# A nanobody against a Spirulina TIGR03792 family protein

The target is a TIGR03792 family protein from Spirulina, or possibly one domain of it. Its site spans helices, strands and loops, mixing aromatic, aliphatic and charged side chains.

Target sequence: MINEWLRFRVNPELREKFIQLDQEIWDGAIATAPGYLGKEVWLGESPDEVVVIVHWESYPLWKSVPQDLVDATEAEFSAQMGAENYQLLEGRGYSIRKLPHN

Starting nanobody (VHH): QVQLQESGGGLEQPGGSLRLSCATSGVSSSVSFLGWYRQAPGKQRELVATFLGDGNTAYADFVEGRFTISRDNAKNTVYLQMNGLRPEDTAVYYCHADRINSPFGYGDQYWGQGTQVTVSS

Co-folded model of the target and the binder:
């Protein structure tokens, strides 16, 4: 299992809107993608920080998501959120070595 | 300016071996993934193997232990050791880097020109 770790800076007045639009637009687009296992959204230390963690069964399944779906979904998200109101600061892949207790 | 140059492709018999090399430049800790894709005639590009940026590796299921990705940071080179070659491994092999700059997909992608691997049937 692998996670996609994404750290964002957001306009602090729009952080809840960012989280809502992420759920409505991105979750809607990828919910049936092969290997998608779920998503977490963590609030950062400051009000302008959001961390999004996507759980994938494997790197190949994650990267099998059609690029035109990704591009179209990002365009819709950016149009509704406003491109000036968020910025991806850092993205990484992490292998999951141990899962939390059920 | 990320630049990638492949070498080491060629013609092999089934069960043979090849070692592909990718000379890299402009690759920094900011790239999230560095590895290999392949494209067979009439098919889409598919992952072969990649470094994940955390020091770990991922392999496509079809590799099944036959291929090994490695790197030599002193030489700025990424390798793909291909053992147990099969006719279905015939493809153009591309060195690939990805810097994540958007959610859920590919970020800034960089591709080499490709090196042909042909395994006789």

All structures and binding effects described here are predictions, with no measurements behind them. Numbering is sequential along each chain and follows no antibody scheme. Substitutions are always in the binder, and each design is compared with its parent, the best design so far.

## The CDR3 and CDR2 loops

The first design changes phenylalanine 104 to leucine in CDR3. The starting nanobody cannot be placed reliably on the target, so its contacts are unknown. The design scores about level with the parent, which stays. Placement remains uncertain with the smaller side chain.

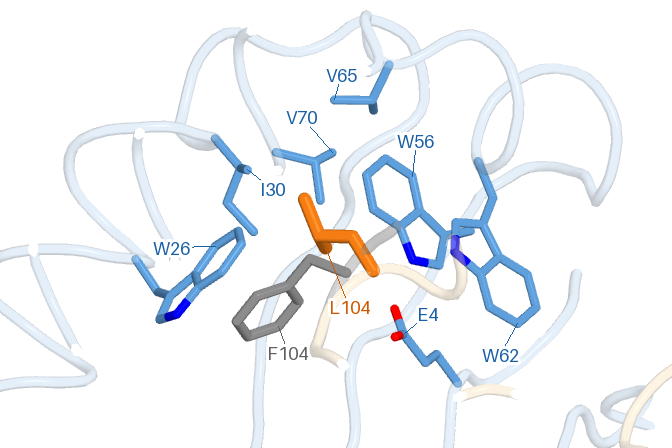
Phenylalanine 104 (gray) to leucine (orange), with target residues including Trp26, Ile30 and Trp56 in blue. Throughout, dashed lines are the polar contacts of just the one model drawn; the description keeps to bonds found in a majority of the models.

Isoleucine 100 to arginine puts a positive charge at a hydrophobic CDR3 position. This scores below the parent, with no dependable contacts to say why.

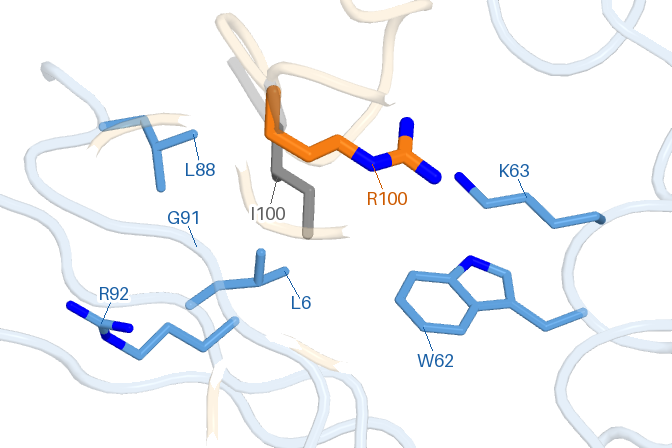
Isoleucine 100 to arginine, with target Trp62, Lys63 and Arg92.

Next come aspartate 54 to glutamine and asparagine 56 to tyrosine in CDR2, with glycine 105 to proline in CDR3. Together they score below the parent. Proline may restrict the loop, but the binding geometry is unresolved and any of the three could be responsible.

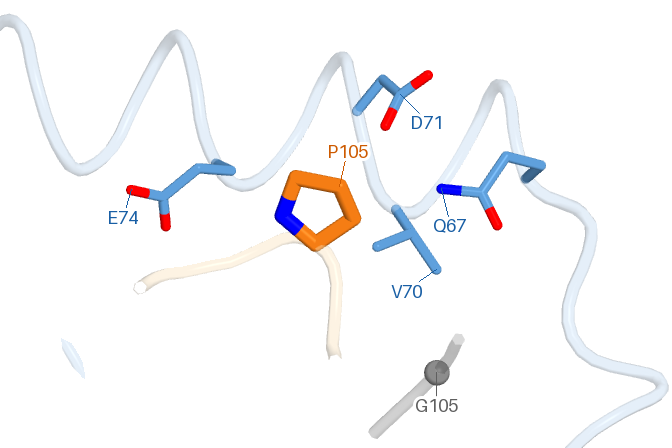
Glycine 105 to proline near target Gln67, Val70 and Asp71, with the parent overlaid on the new pose.

Aspartate 54 to serine with isoleucine 100 to glutamate moves a negative charge from CDR2 to CDR3. The result is roughly a tie, still without a settled interface, and the parent stays.

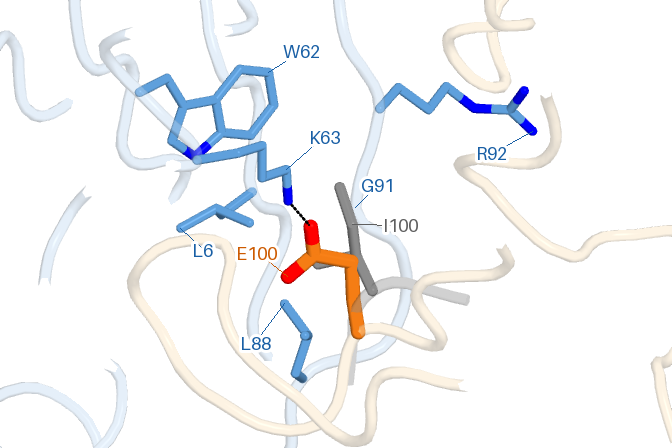
Isoleucine 100 to glutamate, with target Lys63, Gly91 and Arg92.

Proline 103 to aspartate and phenylalanine 104 to isoleucine remove two neighbouring rings from CDR3. The pair scores below the parent, for reasons the uncertain structure cannot reveal.

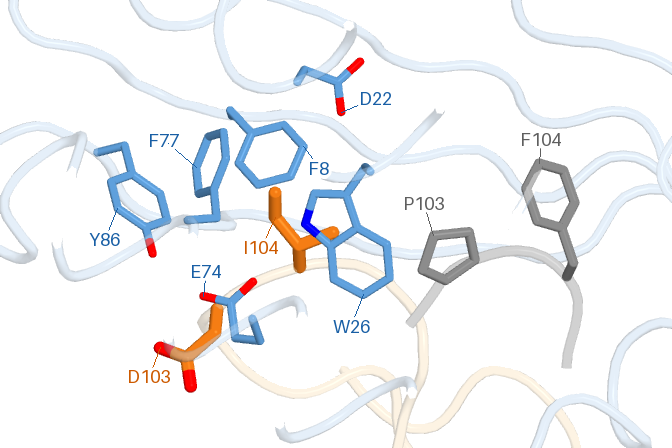
Proline 103 to aspartate and phenylalanine 104 to isoleucine near target Phe8, Asp22 and Trp26, with the parent overlaid on the new pose.

Leucine 52 to isoleucine shifts a branch point in CDR2, while serine 102 to alanine removes a CDR3 hydroxyl. The design scores much like the parent. Its position on the target stays unclear, and neither substitution is kept.

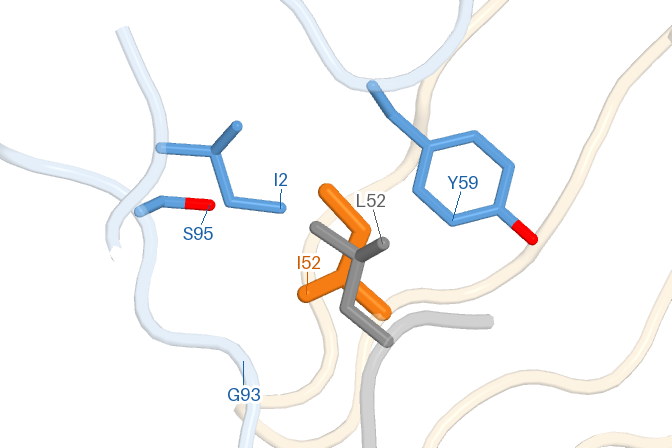
Leucine 52 to isoleucine, with target Ile2, Tyr59 and Gly93.

Aspartate 98 to glutamate lengthens an acidic side chain, its partners unknown, at the base of CDR3. This design scores above the parent and replaces it. The model now places the binder with confidence, and Glu98 forms a salt bridge with target Lys63. Since the charge is unchanged, the extra methylene probably supplies the reach needed to meet the lysine.

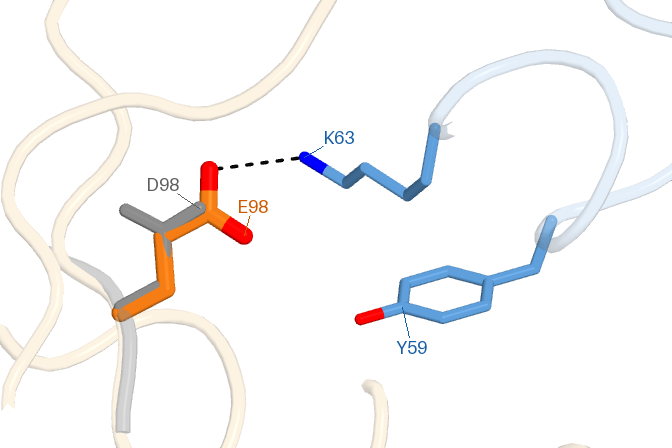
Aspartate 98 to glutamate, with target Tyr59 and Lys63.

## The middle of CDR3 and the flanking loops

Glycine 105 to serine alters a residue whose backbone hydrogen-bonds to target Lys63. It scores below the parent, and the placement becomes unreliable again. In this parent, the loop may depend on glycine's flexibility or small size.

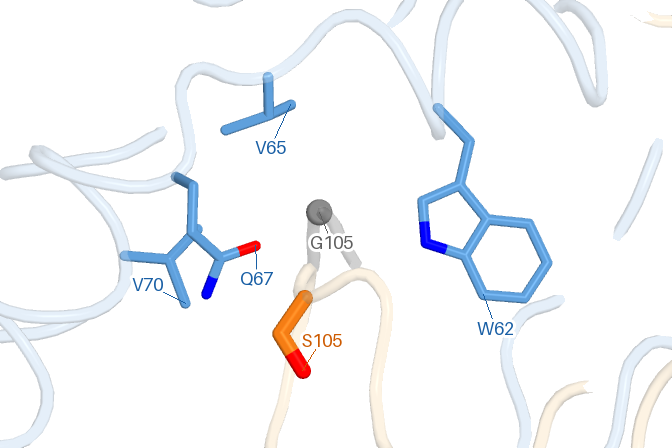
Glycine 105 to serine, with target Trp62, Val65 and Gln67.

Asparagine 56 to aspartate comes with serine 102 to lysine. Asn56 rests against target Ser95, while Ser102 only grazes target Glu4, Leu6, Val70 and Leu88. The pair scores above the parent and is carried forward. Asp56 adds a hydrogen bond to Ser95, and Lys102 lies against Val70 and forms a salt bridge with target Asp71. The backbone of binder Phe104 also gains a hydrogen bond to Glu4. Better polar pairing may explain the gain, though neither substitution is isolated.

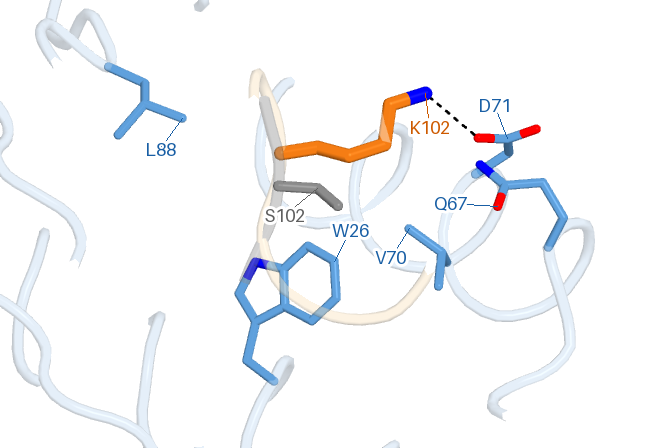
Serine 102 to lysine, with target Val70, Asp71 and Leu88.

Phenylalanine 104 to tyrosine adds a hydroxyl to a ring nestled among target Trp26, Ile30, Val54 and Trp56. The design scores on a par with the parent and is not adopted. Tyr104 keeps those contacts and hydrogen-bonds to target Lys39, a bond that perhaps only repays the cost of taking the hydroxyl out of water.

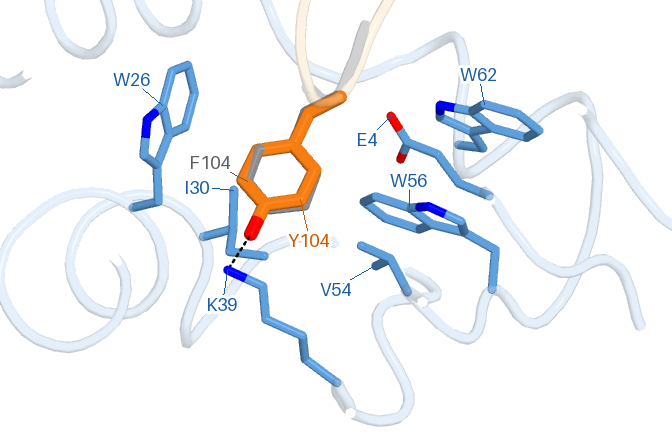
Phenylalanine 104 to tyrosine, with target Trp26, Ile30, Lys39 and Val54.

The next design combines phenylalanine 33 to aspartate in CDR1, phenylalanine 104 to tyrosine and glycine 105 to serine. Phe33 touches target Tyr59, Trp62, Lys63 and Gly93, Phe104 occupies its hydrophobic patch, and the Gly105 backbone bonds to Lys63. Scoring above the parent, this becomes the new one.

Asp33 hydrogen-bonds to target Tyr59, Tyr104 to target Lys39, and Ser105 to the target backbone at Lys63 and Val65. Binder Leu52 gains contact with Gly93, while binder Ser32 and Tyr37 lose hydrogen bonds and Lys102 leaves target Val70. Alone, Tyr104 is neutral and Ser105 unfavorable, so the benefit presumably comes from Asp33 or from the substitutions acting together.

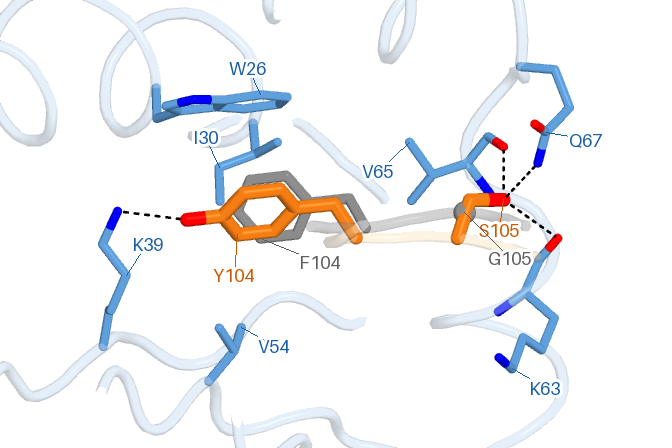
Phenylalanine 104 to tyrosine and glycine 105 to serine, with target Trp26, Lys39, Lys63 and Val65.

## The target surfaces around Trp26 and Tyr59

Threonine 50 to leucine in CDR2 accompanies tyrosine 104 to tryptophan and serine 105 to aspartate. Thr50 touches target Tyr59, Tyr104 sits in the Trp26 patch, and Ser105 bonds to the target backbone. The design scores far below the parent and has no trustworthy placement. Tryptophan may be too bulky, and aspartate cannot donate hydrogen bonds as serine does, but the effects are inseparable.

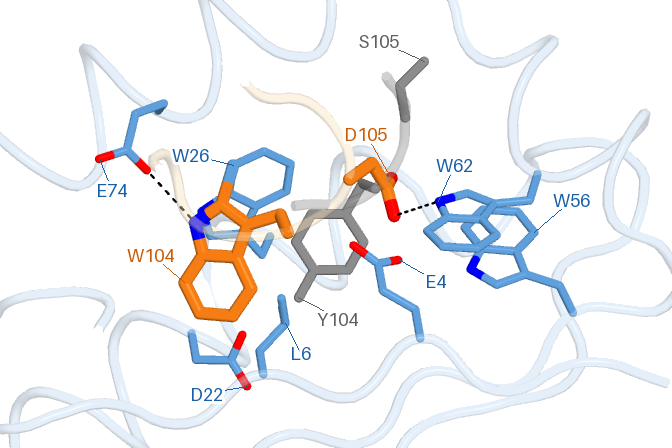
Tyrosine 104 to tryptophan and serine 105 to aspartate, with target Glu4, Trp26 and Trp62.

Another design takes aspartate 33 to serine, glycine 53 to serine and tyrosine 104 to methionine. Asp33 bonds to target Tyr59, Gly53 in CDR2 brushes target Arg92 and Gly93, and Tyr104 spans the patch to target Lys39. It scores far below the parent, leaving no contacts that can be assigned. Loss of the carboxylate or the ring could contribute, as could crowding at position 53.

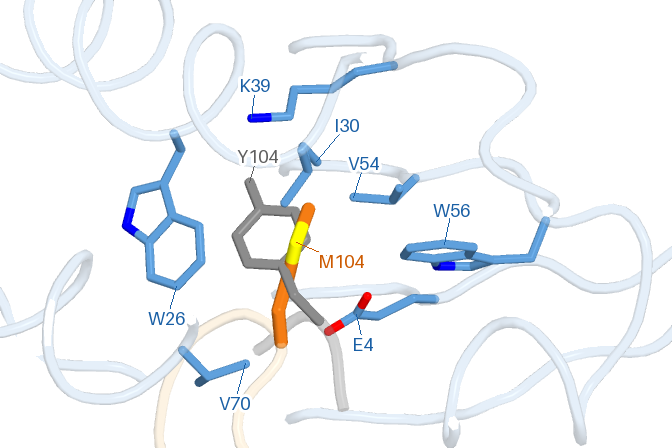
Tyrosine 104 to methionine, with target Trp26, Ile30 and Lys39.

Tyrosine 104 to methionine is then paired with leucine 52 to phenylalanine. Leu52 lies against target Tyr59 and Gly93, and Tyr104 against the Trp26 patch. This also scores far below the parent. Yet the interface persists: Phe52 additionally reaches target Ile2, and Met104 keeps the hydrophobic contacts. The Lys39 bond disappears, as does the bond from binder Ser105 to the target Lys63 backbone, while binder Asp33 gains a salt bridge to Lys63. These mixed changes do not readily explain so large a drop.

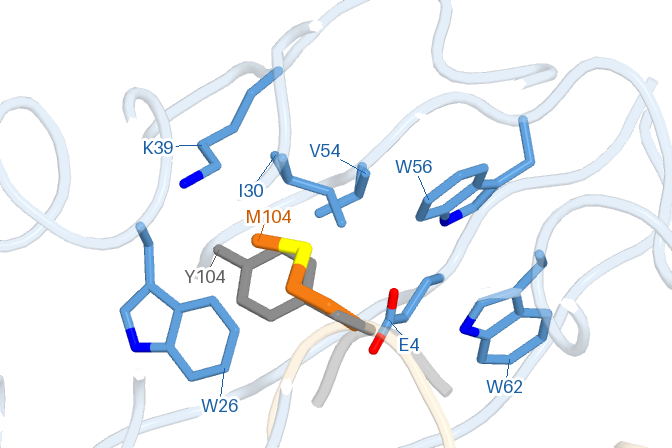
Tyrosine 104 to methionine, with target Trp26, Val54 and Trp56.

## The rim near target Gln67 and Arg92

Lysine 102 to serine, tyrosine 104 to glycine and tyrosine 106 to arginine all fall in CDR3. Lys102 pairs with target Asp71, Tyr104 fills the patch, and Tyr106 leans on target Lys63 while its backbone bonds to target Gln67. The combination scores far below the parent and cannot be positioned reliably. Emptying the hydrophobic patch is a plausible cause, though it is not tested alone.

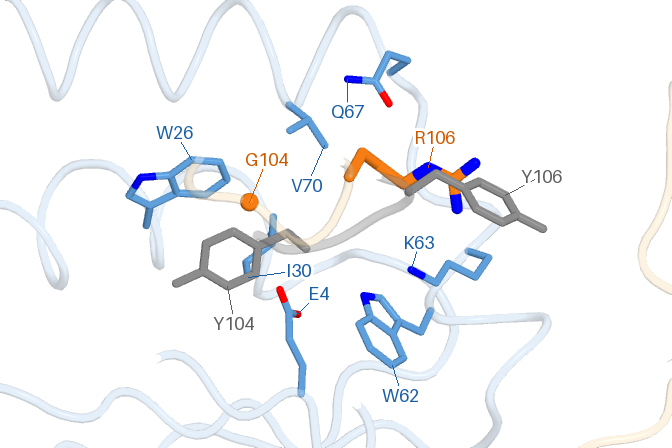
Tyrosine 104 to glycine and tyrosine 106 to arginine, with target Trp26, Lys63 and Gln67.

Valine 31 to serine, alanine 58 to isoleucine and tyrosine 106 to lysine alter one residue in each CDR. Val31 has no lasting target contact, Ala58 touches target Tyr59, and Tyr106 meets target Lys63 and Gln67. The design scores above the parent, and all three are kept.

Each new residue repeats its predecessor's contact pattern, although isoleucine may cover Tyr59 more fully. Elsewhere, binder Asp54 gains a salt bridge with target Arg92, Glu98 settles against Lys63, and Pro103 shifts from target Trp26 to Leu88. Binder Lys102 loses target Asp71, and binder Ile100 loses target Trp62. The gain may reflect this wider adjustment.

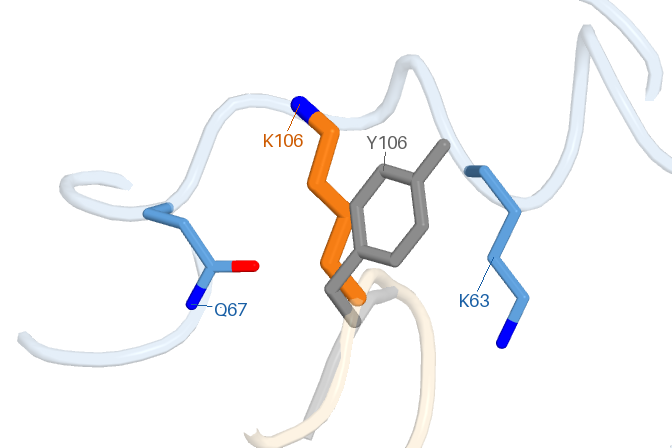
Tyrosine 106 to lysine, with target Lys63 and Gln67.

Aspartate 54 to methionine joins aspartate 56 to glutamate and isoleucine 100 to phenylalanine. Asp54 pairs with target Arg92, Asp56 bonds to target Ser95, and Ile100 rests on target Gly91 and Arg92. The design scores about even with the parent, which stays. Met54 only skims Arg92, Glu56 touches Ser95 without the hydrogen bond, and Phe100 keeps the same neighbours. Binder Lys102 regains target Asp71 and Lys106 presses against target Gln67, possibly offsetting the losses.

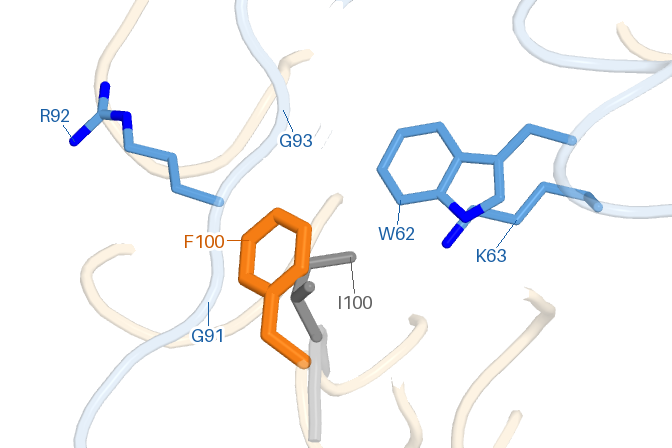
Isoleucine 100 to phenylalanine, with target Gly91, Arg92 and Gly93.

## The whole interface

The best design carries Ser31, Asp33, Asp56, Ile58, Glu98, Lys102, Tyr104, Ser105 and Lys106. It scores far above the start in predicted binding, with a confidently modelled interface.

Its sequence: QVQLQESGGGLEQPGGSLRLSCATSGVSSSSSDLGWYRQAPGKQRELVATFLGDGDTIYADFVEGRFTISRDNAKNTVYLQMNGLRPEDTAVYYCHAERINKPYSKGDQYWGQGTQVTVSS

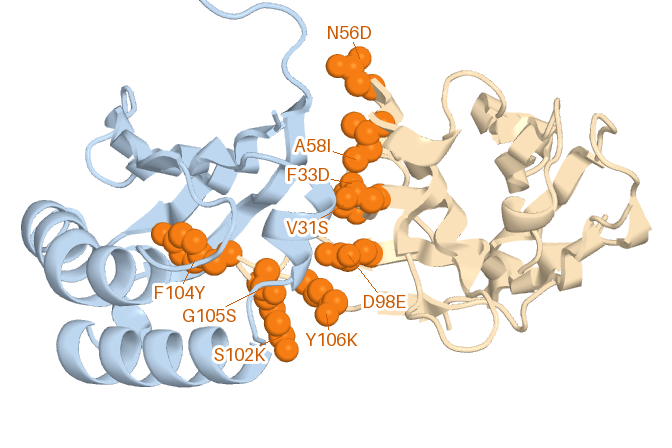
The final complex, with the target pale blue, the binder pale orange and side chains that differ from the start as orange spheres.

The predictions favor an acid at binder position 98 long enough to reach target Lys63; glutamate there is the only substitution shown to help alone. At position 104, they favor phenylalanine or tyrosine against target Trp26, Ile30 and Val54. Target Tyr59 is enclosed by binder Leu47, Thr50, Leu52 and Ile58, suggesting a preference for compact, largely aliphatic neighbours, with Asp33 supplying a hydrogen bond.

At the rim, binder Asp54 and Asp56 meet target Arg92 and Ser95 but appear replaceable, and position 106 keeps its contacts as either tyrosine or lysine. Serine suits position 105 only in company with Asp33 and Tyr104. The predictions disfavor the designs with glycine, methionine or tryptophan at 104, or proline or aspartate at 105, although each of those residues is tried only alongside other substitutions.